Minibinder variants against methylated-DNA-[protein]-cysteine S-methyltransferase

Target methyltransferase sequence: MEDAGIYARQSDVLGRPVQIGIASGQVIDVSFPERIPDDSGSDHEVLDRVFDYLGGAEDDFADLEVAITVPTDQRDVLKAVCQIPYGETGTTRQVAHMANLDPDDEDDAQTVRSALRANPVPIFVPDHRVEDAPGATPSDVAATLRNVEQS

Starting minibinder, 86 residues: PEVRLIDRRPNLQILQFKVGEYIVDAVIRESPGEKPVYEIFIEQGKKLHSKIFEGNPEEIARFVERVARGELSDEEVRRKIERILQ

Predicted structure:
Amino acid sequence: MEDAGIYARQSDVLGRPVQIGIASGQVIDVSFPERIPDDSGSDHEVLDRVFDYLGGAEDDFADLEVAITVPTDQRDVLKAVCQIPYGETGTTRQVAHMANLDPDDEDDAQTVRSALRANPVPIFVPDHRVEDAPGATPSDVAATLRNVEQS
Amino acid sequence: PEVRLIDRRPNLQILQFKVGEYIVDAVIRESPGEKPVYEIFIEQGKKLHSKIFEGNPEEIARFVERVARGELSDEEVRRKIERILQ
């Protein structure tokens, strides 16, 4: 827990900062603010890996400790999103199936959409790989991430 | 207990407190129209335990608020941590 805090660095690739939150040695938050927060650190090894990924390095972040602090039904959906491989995309219907939900059930479909919007850790839970619904990743950032993964 | 606010935004708070051998990170996440979700991470030596409070968070919310306000002694905080770990 010694590195708990907020860390941010400007990304020329995204045209805005990447910000991460660290608690208990886990990534608990990712965001893309308009400017670097005043109280943030600038250096963290997780940010180094994110910036290598933004530069084209293929990384699934599978070895990183990531906490998904959302209701359990949304957490199951976000874990299903993690199954979409680097460089690929999936649909909300495919995500629902992977999460053992029925995409034709209105409540289940809403759970999928809500989970994508509530994703606390974009990039690490790759909502940008879901092609037919918005997630927590801003749309311009999501398009850029998909382009990086195709390069 | 030693208390540090790590982050406070409208939808996210991170509060750390230390008492004895315990280091606790409380992560509080809110969504519009929903009750807050609390995830409590407890480090004891090299062991890490976590618990999510999502259905009825009032008791954990009150505990975290009282810790943040300095209203609880080290002994009171330690007892609650140990109850969470049960």

The site runs from the target's N-terminal residues, across strands carrying Ala23, Ile28 and Asp29, to the loop from Ala67 to Pro71 and the helix that begins at Thr72. The binder covers this mix of nonpolar and polar groups with a beta sheet. All structures and binding effects described here are computed, and none has been checked by experiment.

Round 1 applies Ile14Leu + Val37Asn + Glu39Val to the starting design, and the modelled interaction gets weaker. Beforehand, binder Ile14 rests on target Ile28, binder Val37 on target Thr69 and Pro71, and binder Glu39 hydrogen bonds to that threonine. The variant cannot be placed reliably. Valine's side chain could not keep the hydrogen bond, but any of the changes may be responsible, and all are dropped.

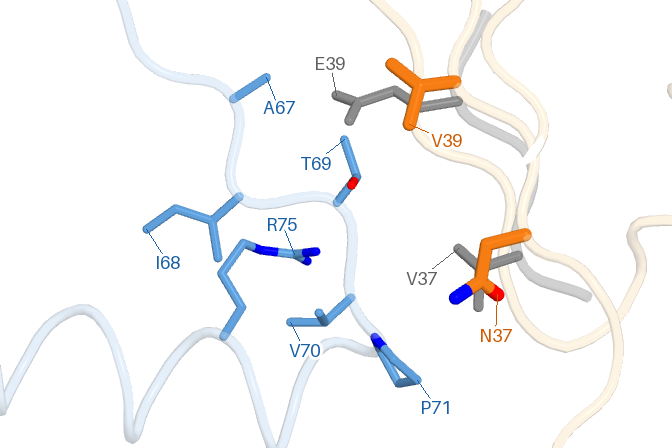
Val37Asn + Glu39Val near target Thr69 and Pro71, with old side chains gray, new ones orange and target residues blue. Throughout, dashed lines are the polar contacts of just the one model drawn; a bond that most other predictions lack is treated as absent in the text.

In round 2, Arg9Ser + Val27Ser is predicted to diminish binding sharply. Binder Arg9 originally forms a salt bridge with target Asp29, and binder Val27 lies against target Thr69. The new contacts are uncertain, though serine is probably too short for either role. The starting design stays.

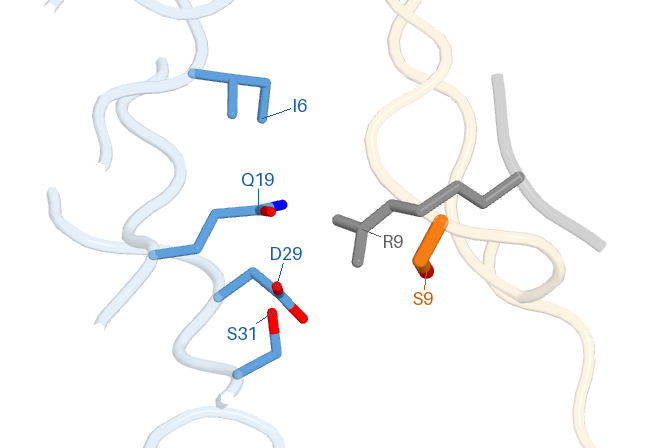
Arg9Ser, superimposed on the earlier design's pose, near target Asp29 and Ser31.

Round 3, Arg4Pro + Ile23Val + Glu39Gln, weakens the modelled interaction and is set aside. The original residues respectively graze target Ala4, rest on target Met1 and hydrogen bond to target Thr69. No dependable arrangement emerges for the variant. Proline lacks a backbone NH and may disturb the binder's first strand, although its effect is not isolated.

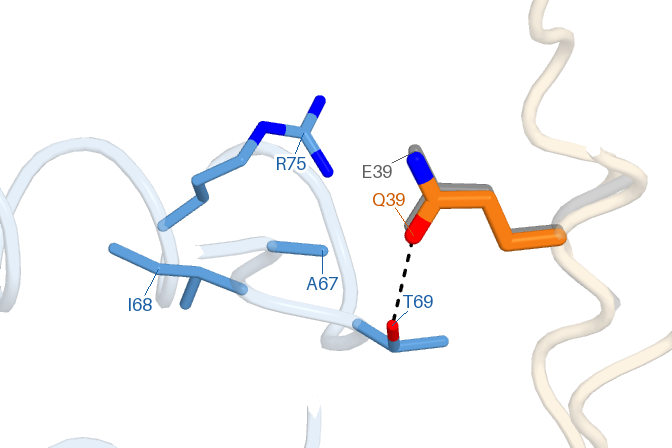
Glu39Gln beside target Ala67, Ile68, Thr69 and Arg75.

With Asp7Pro + Leu48Ser in round 4, predicted binding falls, so the starting design remains. Binder Asp7 had touched target Ile6, and binder Leu48 target Ser24. How the variant sits is unclear; a proline within a strand and the loss of leucine's nonpolar bulk are both plausible costs.

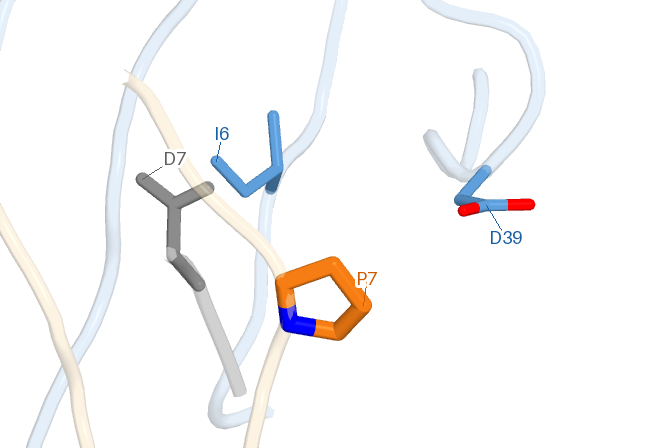
Asp7Pro with target Ile6 and Asp39.

Round 5 tries Leu12Ile + Glu34Arg + Phe41Ile, leaving predicted binding about the same. Binder residue 12 keeps target Asp29 but loses Ile28, and binder residue 41 now only brushes target Ser24 and Ala67. Meanwhile, the binder's Arg34 reaches target Pro71 and its Arg29 settles against target Thr69. Gains and losses may cancel, and the changes are not kept.

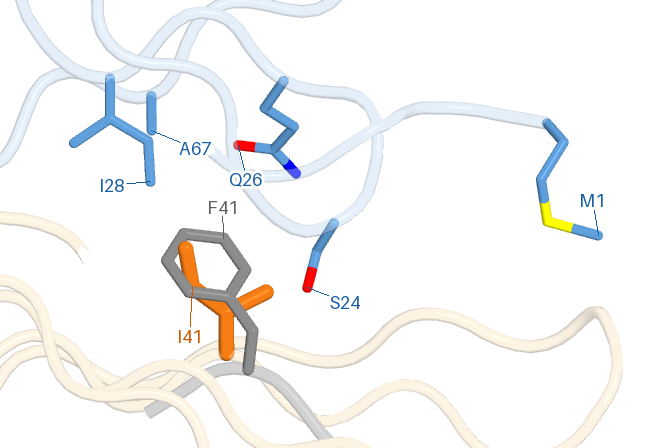
Phe41Ile among target Ser24, Gln26, Ile28 and Ala67.

Ile14Val, in round 6, is predicted to boost binding greatly. Isoleucine on the binder's second strand pressed against target Ile28, whereas valine, one carbon smaller, just skims target Ala23 and Ile28. Binder Arg29 also gains packing against target Thr69. Less bulk may let the sheet seat better while retaining a branched side chain that suits a strand. This becomes the best design so far.

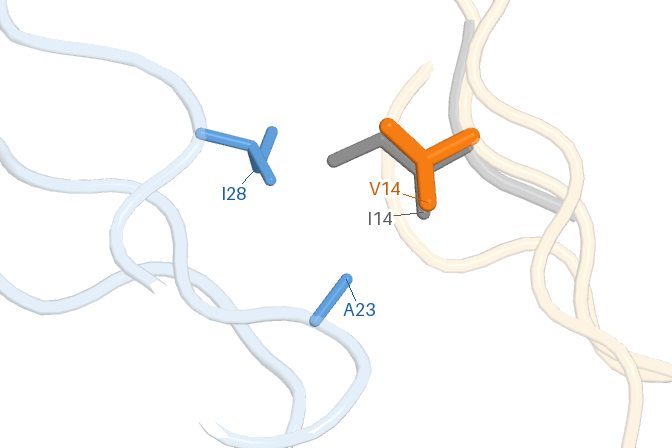
Ile14Val opposite target Ala23 and Ile28.

Round 7 adds Asp7Met + Glu34Tyr, and the modelled interaction gets stronger. Where aspartate met only target Ile6, methionine also reaches target Gly5, Gly21 and Ile28. In a binder loop, Glu34 had no lasting partner, but tyrosine lies against target Pro71 and Gln74 and hydrogen bonds to Asp73 and Gln74. Both changes add contact and remove negative charge near target aspartates, so either could help. Both carry forward.

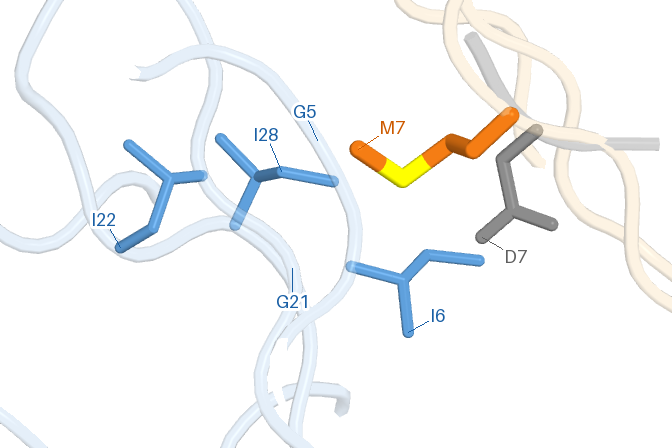
Asp7Met with target Gly5, Ile6, Gly21 and Ile28.

Round 8 brings Phe41Tyr + Ile52Met, which is predicted to diminish binding and is not retained. Binder Phe41 spanned target Ser24, Gln26 and Ala67, while tyrosine keeps only Ser24. Binder residue 52 touches target Arg75 either way. Elsewhere, binder Asp25 loses target Ala23 and binder Val37 loses target Thr69 and Val70, suggesting that the pair shifts the sheet.

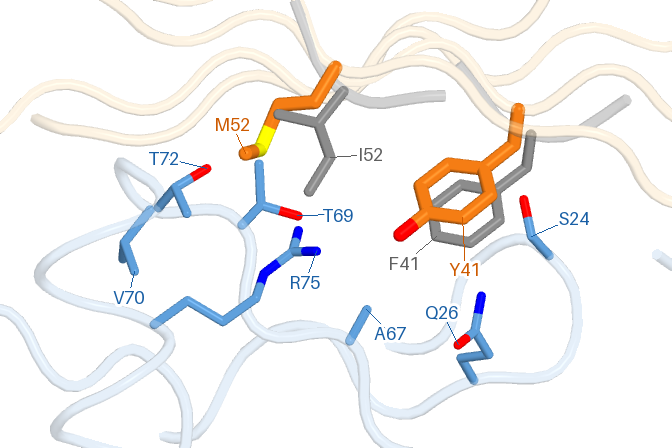
Phe41Tyr + Ile52Met near target Ser24, Gln26, Ala67 and Arg75.

In round 9, Arg83Glu makes no appreciable difference to the modelled interaction. This position on the binder's second helix has no stable target contact with either side chain, which probably explains why reversing its charge matters little. Arginine stays.

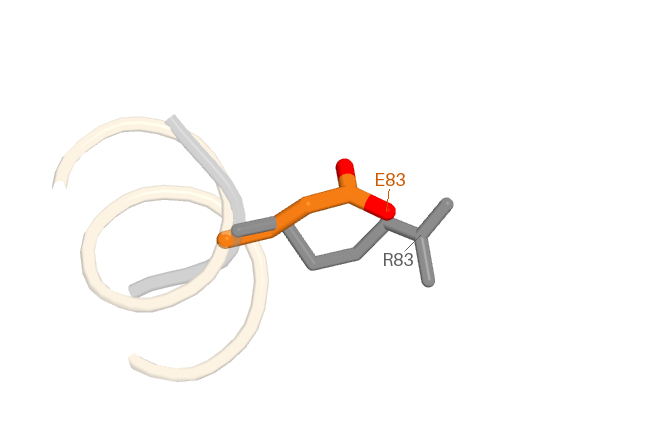
Arg83Glu, with no target residue near enough to show.

Glu43Ser in round 10 leaves predicted binding essentially level and is not adopted. Glutamate on the binder's fourth strand rested on target Met1, which serine hardly reaches. Binder Ile23 also loses that methionine, while binder Arg9 gains packing against target Asp29. Contact with the target's first residue seems dispensable.

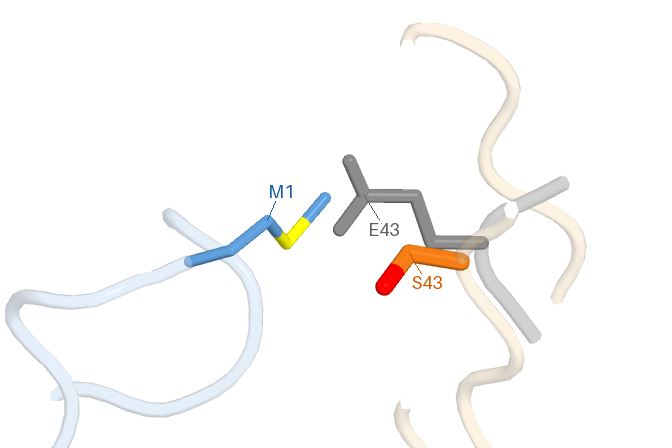
Glu43Ser next to target Met1.

Round 11 introduces Gln16Lys + Ile23His + Tyr34Lys, and the modelled interaction weakens. Binder residue 16 is marginal to the interface before and after, and binder His23 gives up target Met1. Binder Lys34 merely grazes target Gln74, losing the tyrosine's packing and hydrogen bonds. That loss is a likely contributor, though it is not tested alone. The set is discarded.

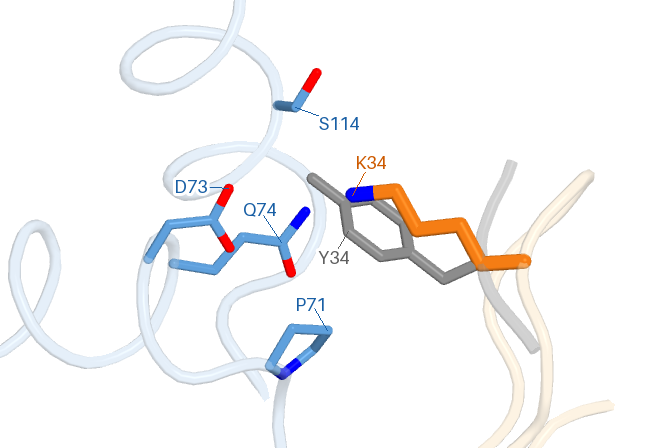
Tyr34Lys near target Pro71, Asp73 and Gln74.

Arg29Val, in round 12, is predicted to diminish binding. From the binder's third strand, arginine forms a salt bridge with target Asp29, hydrogen bonds to the backbone of target Ile28 and lies against target Thr69 and Pro120. Valine keeps only the threonine contact. The position appears to need arginine's reach and charged tip, and arginine is retained.

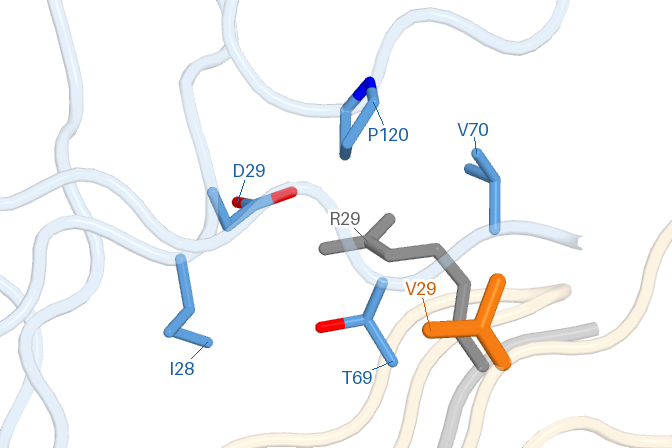
Arg29Val among target Ile28, Asp29, Thr69 and Pro120.

In round 13, Ile6Thr + Leu12Ile + Glu39Arg gives a weaker modelled interaction and is dropped. Binder residue 6 loosens its contact with target Ala4, and binder residue 12 loses target Ile28. The binder's Met7 and Ile23 also lose target Gly5 and Met1, respectively. Binder Arg39 still hydrogen bonds to target Thr69 and adds a bond to the Ile68 backbone, but sits close to target Arg75. Charge repulsion, lost packing or both may outweigh the new bond.

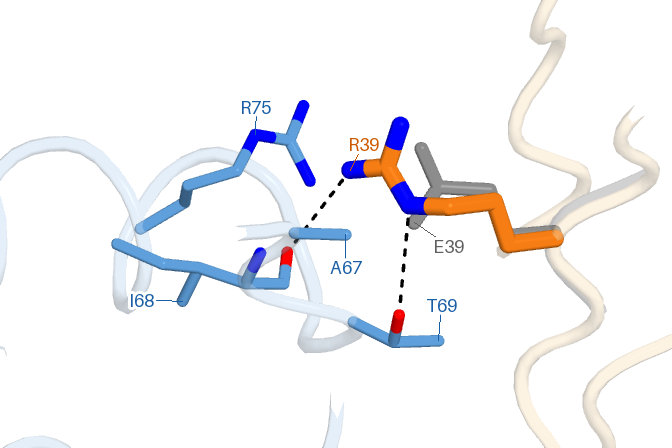
Glu39Arg beside target Ile68, Thr69 and Arg75.

Round 14 makes Met7Gln + Ser31Val + Lys35Pro, a combination predicted to boost binding. Binder Gln7 keeps target Ile6 and trades methionine's wider packing for a hydrogen bond to target Asp29. Binder Val31 rests on target Pro71, where serine had only skimmed target Gln74 and Ala118. Binder residue 35 has no persistent contact in either form, but proline may stiffen its loop. Elsewhere, binder Arg4 gains a hydrogen bond to the backbone of target Ala4, while binder Leu12 loses target Ile28. The contributions cannot be separated, and all three changes enter the best design so far.

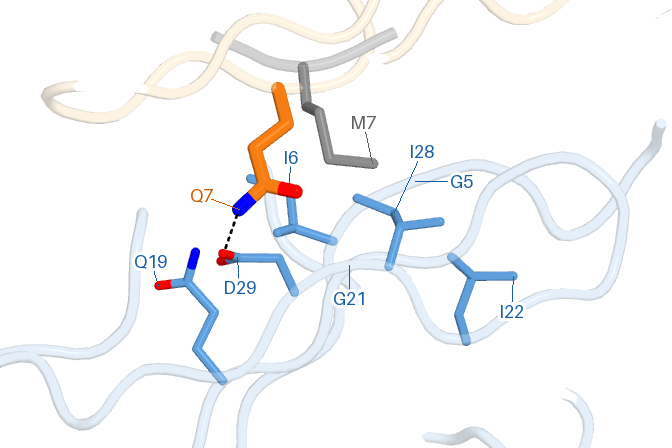
Met7Gln with target Ile6, Ile28 and Asp29.

With Leu12Glu in round 15, the modelled interaction gets much weaker. Leucine on the binder's second strand lies against target Asp29. The variant has no trustworthy placement, but glutamate would probably put one negative charge against another. Leucine stays.

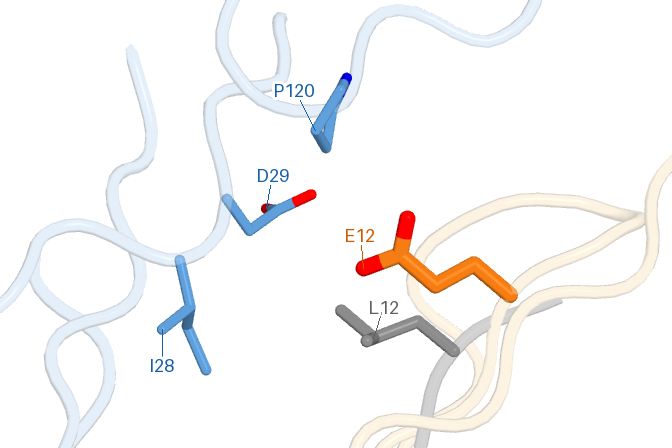
Leu12Glu near target Ile28, Asp29 and Pro120.

Round 16 tests Glu43Lys + Glu54Asp + Gly55Asp, and predicted binding holds about steady. Binder Lys43 makes a salt bridge with target Asp3, where glutamate only brushed target Met1. Binder Asp54 keeps the hydrogen bonds to target Thr72 but loses the salt bridge to target Arg75, and binder residue 55 remains without a regular partner. One ion pair may offset the other. The changes are not carried forward.

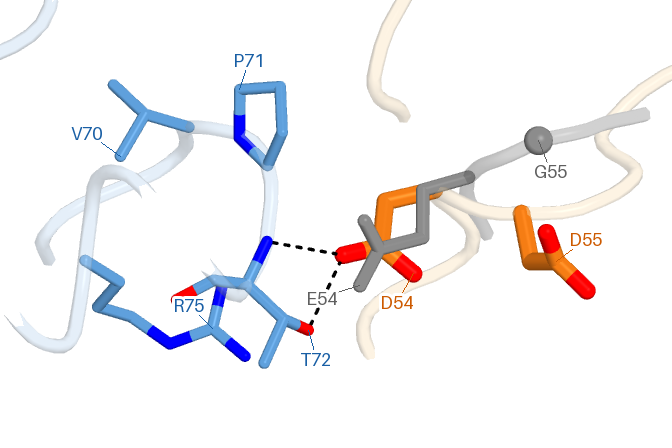
Glu54Asp + Gly55Asp by target Pro71, Thr72 and Arg75.

The best design overall comes from round 14. It differs from the start by Asp7Gln + Ile14Val + Ser31Val + Glu34Tyr + Lys35Pro, has a confidently modelled interface and is predicted to bind far more strongly.

Its sequence is: PEVRLIQRRPNLQVLQFKVGEYIVDAVIREVPGYPPVYEIFIEQGKKLHSKIFEGNPEEIARFVERVARGELSDEEVRRKIERILQ

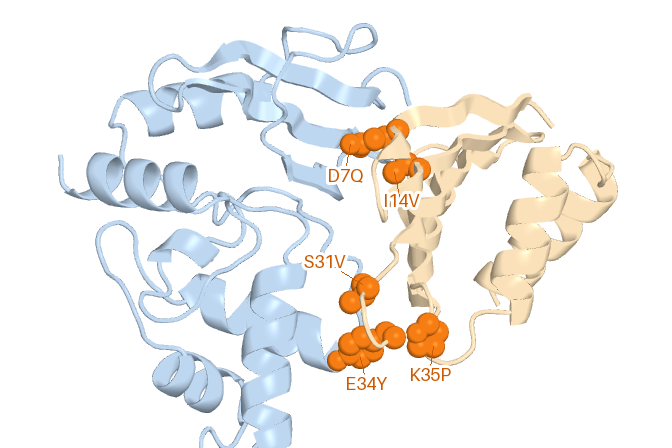
The final complex, with the target pale blue, the binder pale orange and side chains that differ from the start as orange spheres.

Around target Ile28 and Asp29, the predictions favor a binder with arginine at 29, an uncharged, nonpolar side chain such as leucine at 12, and a compact valine at 14. Single changes support each of these. The binder's Arg9 and Gln7 give the same aspartate a salt bridge and a hydrogen bond, though their evidence comes from combined changes.

Along target Thr69 to Arg75, the favored binder has valines at 27, 31 and 37 for packing, tyrosine at 34 for both packing and hydrogen bonding, and hydrogen bond acceptors at 39 and 54. Its Asp25, Phe41 and Leu48 surround target Ser24. These preferences rest on modelled contacts and grouped changes, so they are less certain. The predictions argue against an acid at binder position 12 or a short nonpolar residue at 29 and, more tentatively, against serines at 9 and 27, proline in the first strand, and positive charge beside target Arg75.